# Shaping a minibinder for a phosphodiester glycosidase domain

The target is a phosphodiester glycosidase domain-containing protein from an Acidimicrobiales bacterium, possibly just one domain of it. The site is a largely nonpolar group of strands bordered by loops and a helix.

Target sequence: MKATLYSGSYIPGYGPWQNSAPIQGSATNTLVAAFNAGFRMQDAEGGYYNEGREVIPLRNGGASFVIYSNGTVNIGSWNSEVSMKPNVVSVRQNLVLLVDNGKPAADLHSNDTSIWGATVGGTAYVWRSGVGVTANGALLYVAGPGLSITSLANLLIRAGAVRAMEFDINSDWVNYSVYTPSTPNGVASPSNGSLLLSGMAGGTSRYFQTWWTRDFITMSAR

Starting 65-residue binder: MRRLYEETDDNGNRAELLDRRFGNDPDRFLFVVRKDGAIAVEMLDEDQFRSLLSDPRSFFRRFFR

Computed backbone of the complex, before any changes:
């Protein structure tokens, strides 16, 4: 599968972008899945690079979702496991690593919302999402309701993450949609989509909306 | 999209391997749903998929331990 970062008119802003909501045209021929990215950029404590444009400065030590020109992904701390290279096409930062060397990050304690994001009502247990890479380079997405940052990290580790980072949190933002056309040459659409969990907000049409203003990740067939 | 593998254990944890075989470009992923409402999904390339299919139960056990 190939990853693509779609950029939004609000997150990161700085439009226009070639890839932004709505998902349309030839992109629907190969779309397998679409899912949320990280926080609003003012909350992400990190930078944004896409389509040859560094619109928000990349931070050293920031947890980085990196897409290469061949559509593969790596996750790491910026200028440690991952860095700017000629084949980097996207970098989306969010906070610091949640998992490193297959273990919880050193700062993973007390479910501290000042480190891992503000929650609705200030509770430790909310909708969370995270992404990771396995030892053989597979991309992981983990999400659920009522997760602490510690339980999210532990789920990513159990799923085989050697490095992982938090993506968006709270009930409005966590969405992973899978598209299953019923015919061999059918296209992805909201009508043939399924949410990975029924409690995810926005439905299967979220990333097909012209008014969607946030970044997201697509996974496509080659 | 085709479901090439599925398993549910006694705790209600589920794994599926999905393949877009009806297209010309095969794509594969595995996801794990736990009974506590959390989900994990693994997004695979061809070589990762072939490795998974050679011993899917061994791979699956790592998610449930």

Every structure and binding effect described here is computed rather than measured.

At the start, the binder's fourth strand pairs through backbone hydrogen bonds with target L139, Y141 and A143. Each variant is made from, and compared with, the current lead, the best design so far. Residues belong to the binder unless marked as the target's.

## The fourth strand and nearby loops

What does M43→L/Q48→N do, in the fourth strand and first helix?

Result: It ranks lower and is dropped. M43 had nestled among target F35, Y141, Y176 and M219, while Q48 hydrogen-bonded to the backbone of target N136 and G137. Branched leucine or shorter asparagine may fit poorly, but the variant cannot be placed reliably.

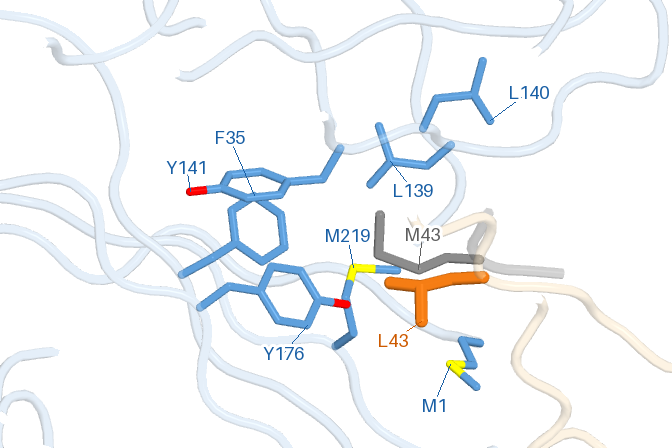
M43→L beside target F35, Y176 and M219, with the old side chain gray, the new one orange and target residues blue. Throughout, dashed lines are the polar contacts of just the one model drawn; a bond that most other predictions lack is treated as absent in the text.

How does E42→V/M43→P fare in the same strand?

Result: Predicted binding is reduced, so the starting design stays. E42 had touched target A138 and L140; now no dependable pose emerges. Proline lacks a backbone NH and may disrupt position 43's pairing with target L139.

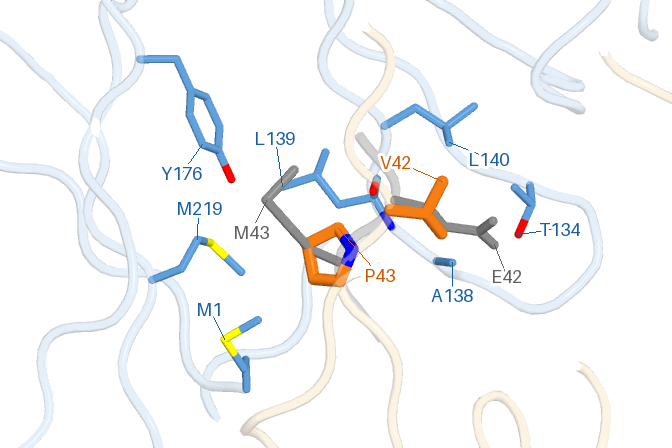
E42→V/M43→P near target A138, L139 and L140.

What about G23→D/D25→V, in a loop?

Result: Predicted binding is about unchanged, and the lead stays. These positions only grazed target P184, A221 and R222, and their replacements engage no further, which may explain the tolerance.

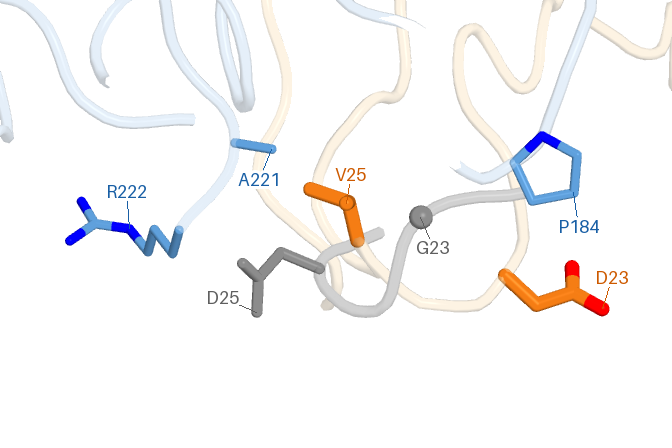
G23→D/D25→V near target P184, A221 and R222.

What follows from F22→Y/E42→M, in that loop and the fourth strand?

Result: Predicted binding is greatly improved, and this becomes the current lead. Y22 rests against target P181 and A221, whereas F22 had no lasting contact. M42 meets target A138 and L140 as glutamate did, but brings no charge to that nonpolar patch. Either mutation could be responsible.

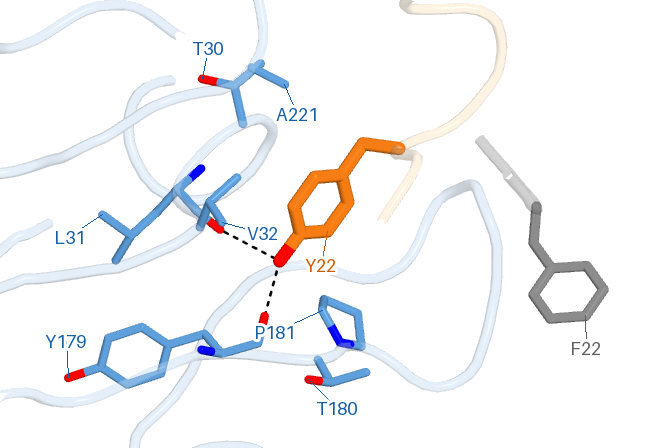
F22→Y near target P181 and A221, with the old binder overlaid on the new pose.

## The sheet and its flanking helices

How does the sheet take D27→R/F31→Y/V41→P?

Result: The set is predicted to be harmless, but is not kept. R27 retains target A221 while losing target M1 and R222, and Y31 reaches target L196. P41 gives up the backbone bond to target Y141. The binder shifts, with A38 replacing I39 as the partner of target A143, which may compensate.

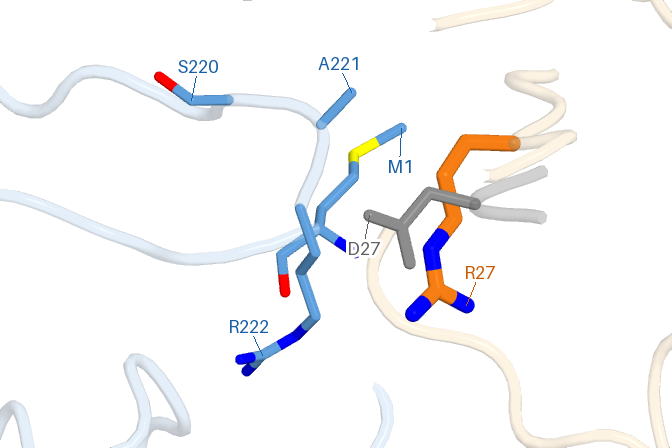
D27→R near target M1, A221 and R222.

What comes of R28→Y/F59→Y, in the third strand and second helix?

Result: The variant ranks higher and takes the lead. Y59 still lies against target A159 and adds a hydrogen bond to its backbone, while Y28 only brushes target M1. The new hydroxyl at 59 is a plausible contributor, though its effect is not isolated.

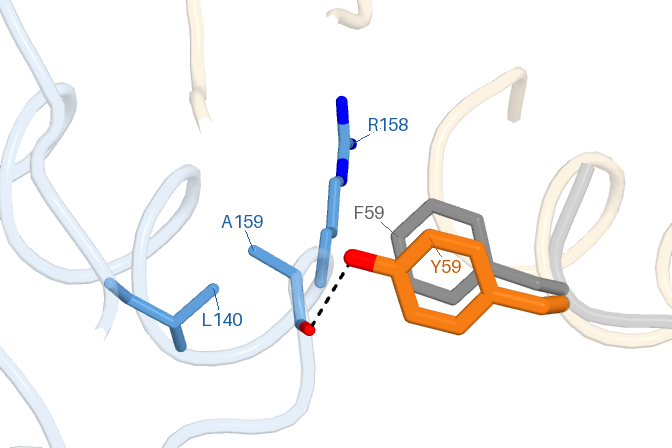
F59→Y near target L140, R158 and A159.

Where does N24→Y/V41→D, in the loop and fourth strand, rank?

Result: Far lower, and it is discarded. D41 keeps valine's backbone bond to target Y141 and even adds a hydrogen bond to target Y176. Stripping water from a carboxylate beside target L196 probably costs more than that bond returns. Y24 hardly reaches the target, though Y22 also loses target P181.

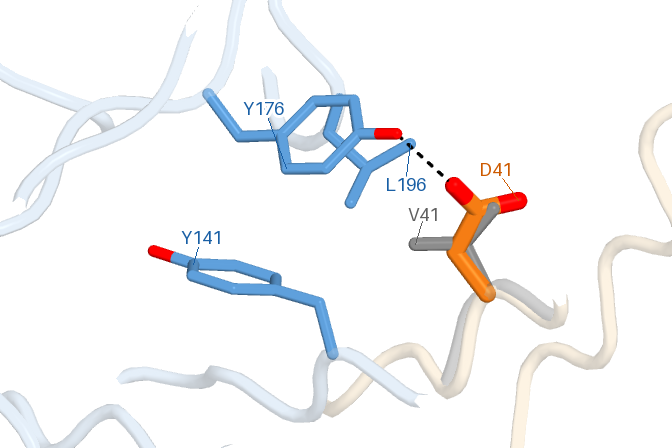
V41→D near target Y141, Y176 and L196.

What is the effect of D19→E/K35→G/A40→V, in the second strand, a loop and the fourth strand?

Result: It is predicted to strengthen binding, and all three mutations carry forward. Where alanine only skimmed the surface, the larger V40 settles against target V142. E19 and G35 make no stable contact, so better packing is the visible explanation, although indirect effects remain possible.

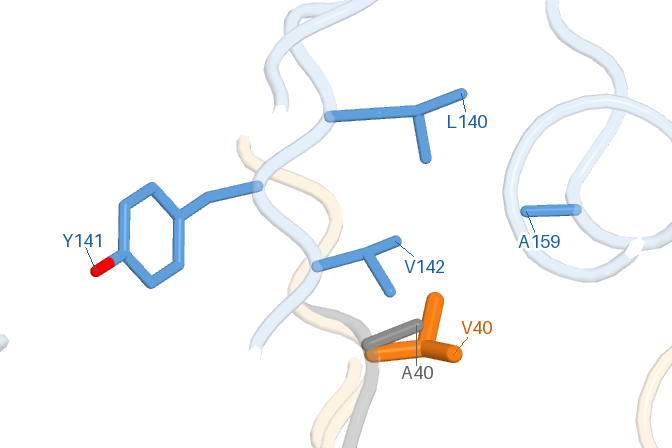
A40→V near target Y141, V142 and A159.

What happens with N24→D/V41→L?

Result: Predicted binding is essentially unchanged, and neither mutation is adopted. L41 preserves valine's contacts and extends to target Y176, while position 24 stays clear of the target. Elsewhere F31 loses target V178, perhaps offsetting the gain.

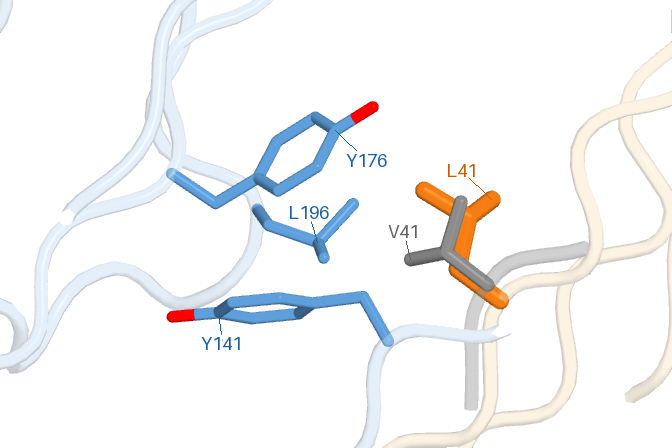
V41→L near target Y141, Y176 and L196.

How does F31→H/Y59→F, in the third strand and second helix, compare?

Result: It ranks about level, leaving the lead in place. H31 keeps phenylalanine's packing and hydrogen-bonds to target Y176, while F59 loses hold of target A159. The changes may cancel, or both may matter little.

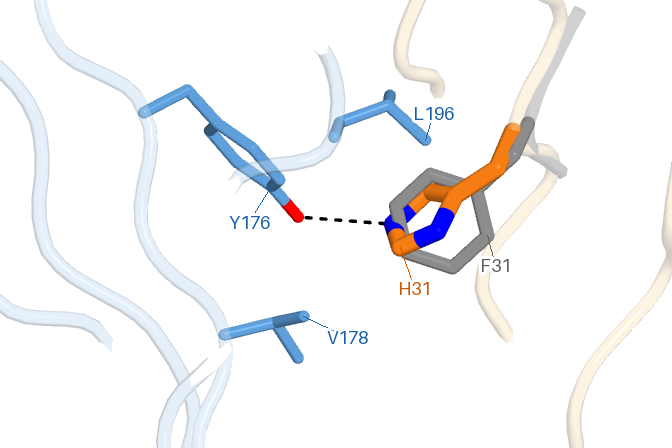
F31→H near target Y176, V178 and L196.

## Around the rim

What does Y22→W/R34→K/R65→H bring to the loop, third strand and tail?

Result: Predicted binding stays about the same, as does the lead. The larger W22 spreads from target A221 onto target P181, T183 and P184, so extra contact need not raise the rank. K34 still holds a positive charge near target R158, and H65 lies off the interface.

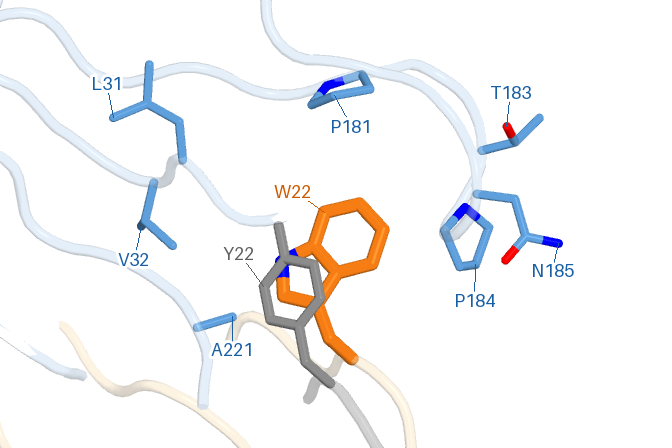
Y22→W near target P181, T183, P184 and A221.

And F29→R/V40→S/L52→V, across the sheet and first helix?

Result: It is predicted to be harmless, and the lead stands. Packing fades at all three positions: 29 against target M1 and V32, 40 against target V142, and 52 against target T134 and N136. Y28 takes over F29's partners, possibly cushioning the loss.

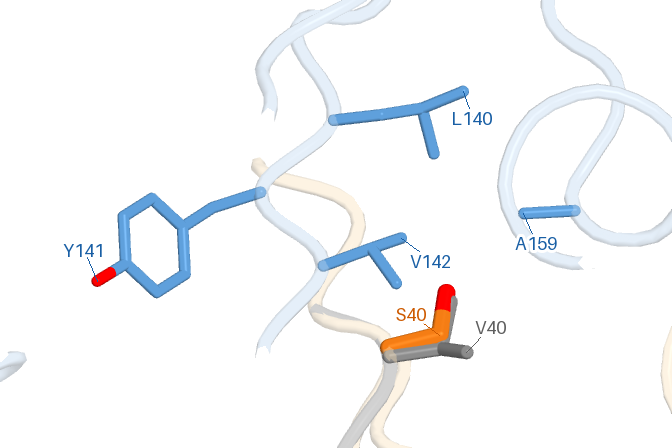
V40→S near target L140, V142 and A159.

What do the positive charges of A38→K/Y59→R do in the fourth strand and second helix?

Result: They leave predicted binding about unchanged and are not retained. Unlike the short alanine, K38 lies along target L147 and L155 and hydrogen-bonds to the backbone of target P145. R59 forfeits target A159, suggesting a trade.

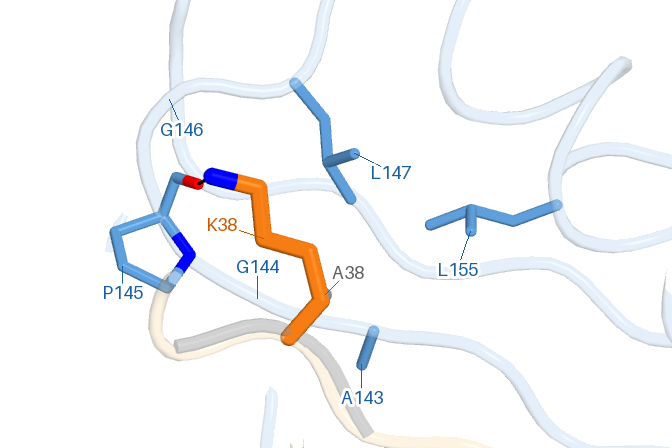
A38→K near target P145, L147 and L155.

How does F29→M/D47→Y fare, in the third strand and first helix?

Result: It ranks alongside the current lead without replacing it. Flexible M29 keeps target M1 and exchanges target V32 for target Y176 and V178, apparently an equivalent fit. Position 47 has little contact before or after.

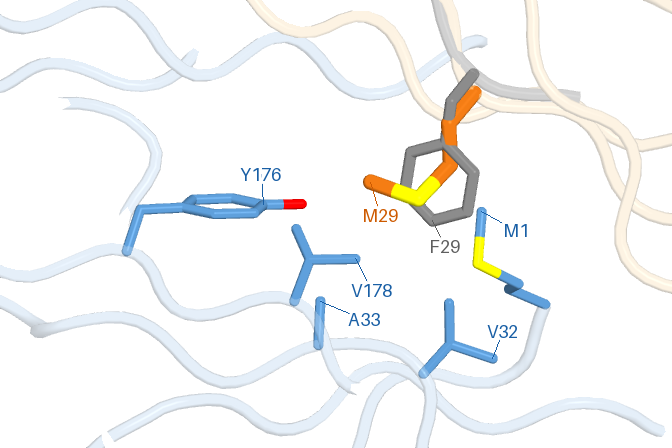
F29→M near target M1, V32, Y176 and V178.

## Along the paired strand

What does D27→N/V40→E/M42→P do to the third and fourth strands?

Result: It is predicted to weaken binding sharply and is rejected. The old residues touched target M1, V142, A138 and L140; the variant has no trustworthy placement. A charge facing nonpolar surface and a proline within the paired strand are both suspects.

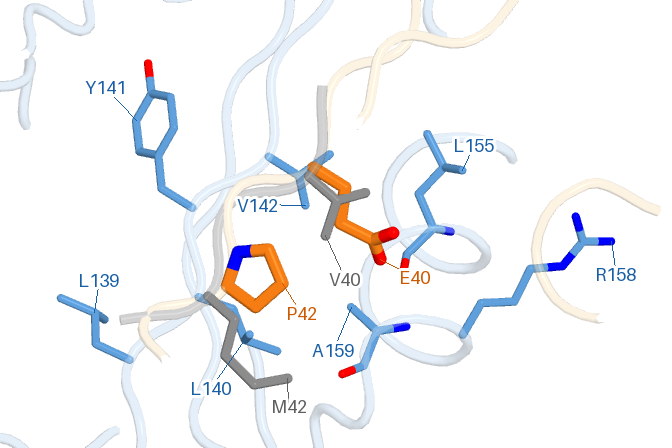
V40→E/M42→P near target L140, Y141 and V142.

What about G37→M/Q48→E/Y59→T, in the fourth strand and both helices?

Result: Predicted binding is greatly reduced, so the lead holds. E48 hydrogen-bonds to target T134 but loses glutamine's bonds to the backbone of target N136 and G137, plausibly because a carboxylate cannot donate them. T59 loses target A159, and M37 remains marginal. Since other variants tolerate losing Y59, suspicion falls on E48 or on replacing the flexible glycine.

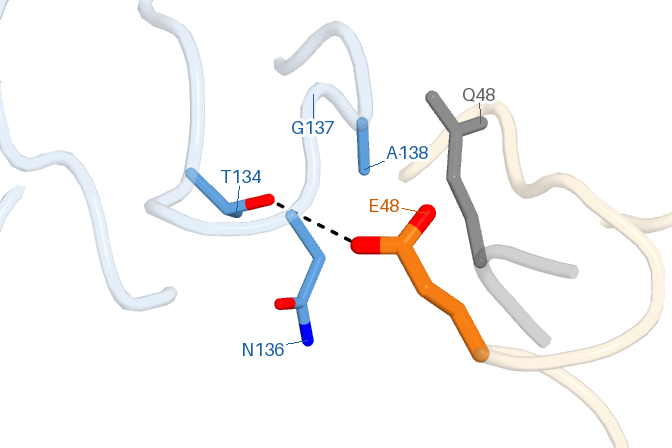
Q48→E near target T134, N136 and G137.

Where does D10→E/A15→G/V41→L rank, with mutations in a loop and the second and fourth strands?

Result: Higher, and it becomes the current lead. L41 again reaches target Y176, and I39 gains target Y141. Yet V41→L made no difference alongside N24→D, and neither E10 nor G15 holds a target contact, so the contacts do not fully explain this gain.

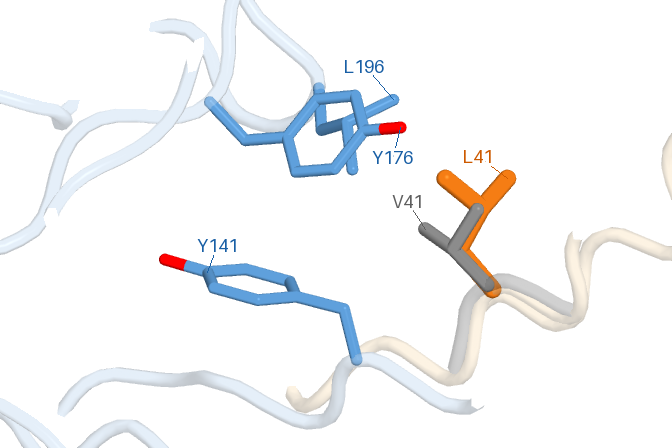
V41→L beside target Y141, Y176 and L196.

What follows from L41→V/M43→T/Y59→R, in the fourth strand and second helix?

Result: The combination is predicted to be harmful and is set aside. T43 keeps the backbone bond to target L139 but no longer reaches target Y176 or M219. V41 retains leucine's partners, and R59 loses target A159. Both V41 and R59 are tolerated elsewhere, which points to the short threonine underfilling the pocket.

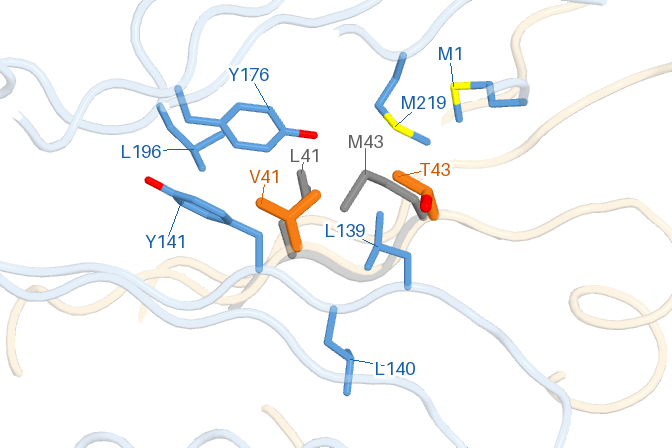
L41→V/M43→T near target L139, Y176 and M219.

## The whole interface

The best design is the lead produced by D10→E/A15→G/V41→L, which also carries F22→Y/E42→M, R28→Y/F59→Y and D19→E/K35→G/A40→V. It ranks far higher than the start, and its interface is predicted with confidence.

Final sequence: MRRLYEETDENGNRGELLERRYGNDPDYFLFVVRGDGAIVLMMLDEDQFRSLLSDPRSYFRRFFR

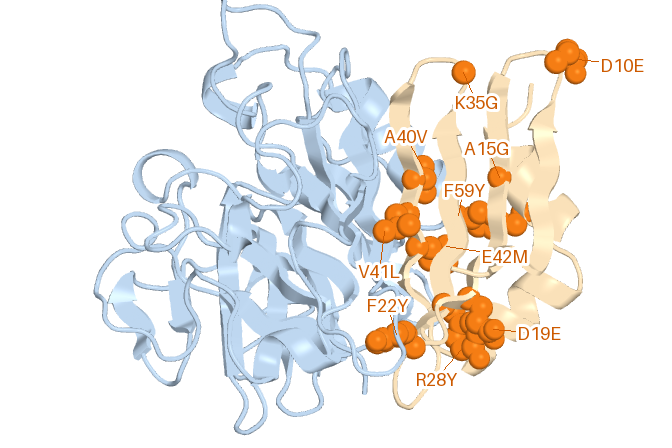
The final complex, with the target pale blue, the binder pale orange and side chains that differ from the start as orange spheres.

The predictions favor a nonpolar strand whose positions 39, 41 and 43 pair with the backbone of target A143, Y141 and L139. They favor isoleucine at 39, leucine or valine at 41, and a long, flexible methionine at 43, where every replacement appears in a lower-ranking variant. On the strand's other face, V40 and M42 cover target V142, A138 and L140.

Around this core, they favor glutamine at 48 for hydrogen bonding near target N136, and an aromatic residue such as tyrosine at 22 near target P181. Tyrosine at 59 suits target A159, although that position, like 29 and 31, accepts alternatives.

The changes to avoid, each inferred from combined mutations, are acidic residues at 40, 41 or 48, proline at 42 or 43, and a shorter side chain at 43.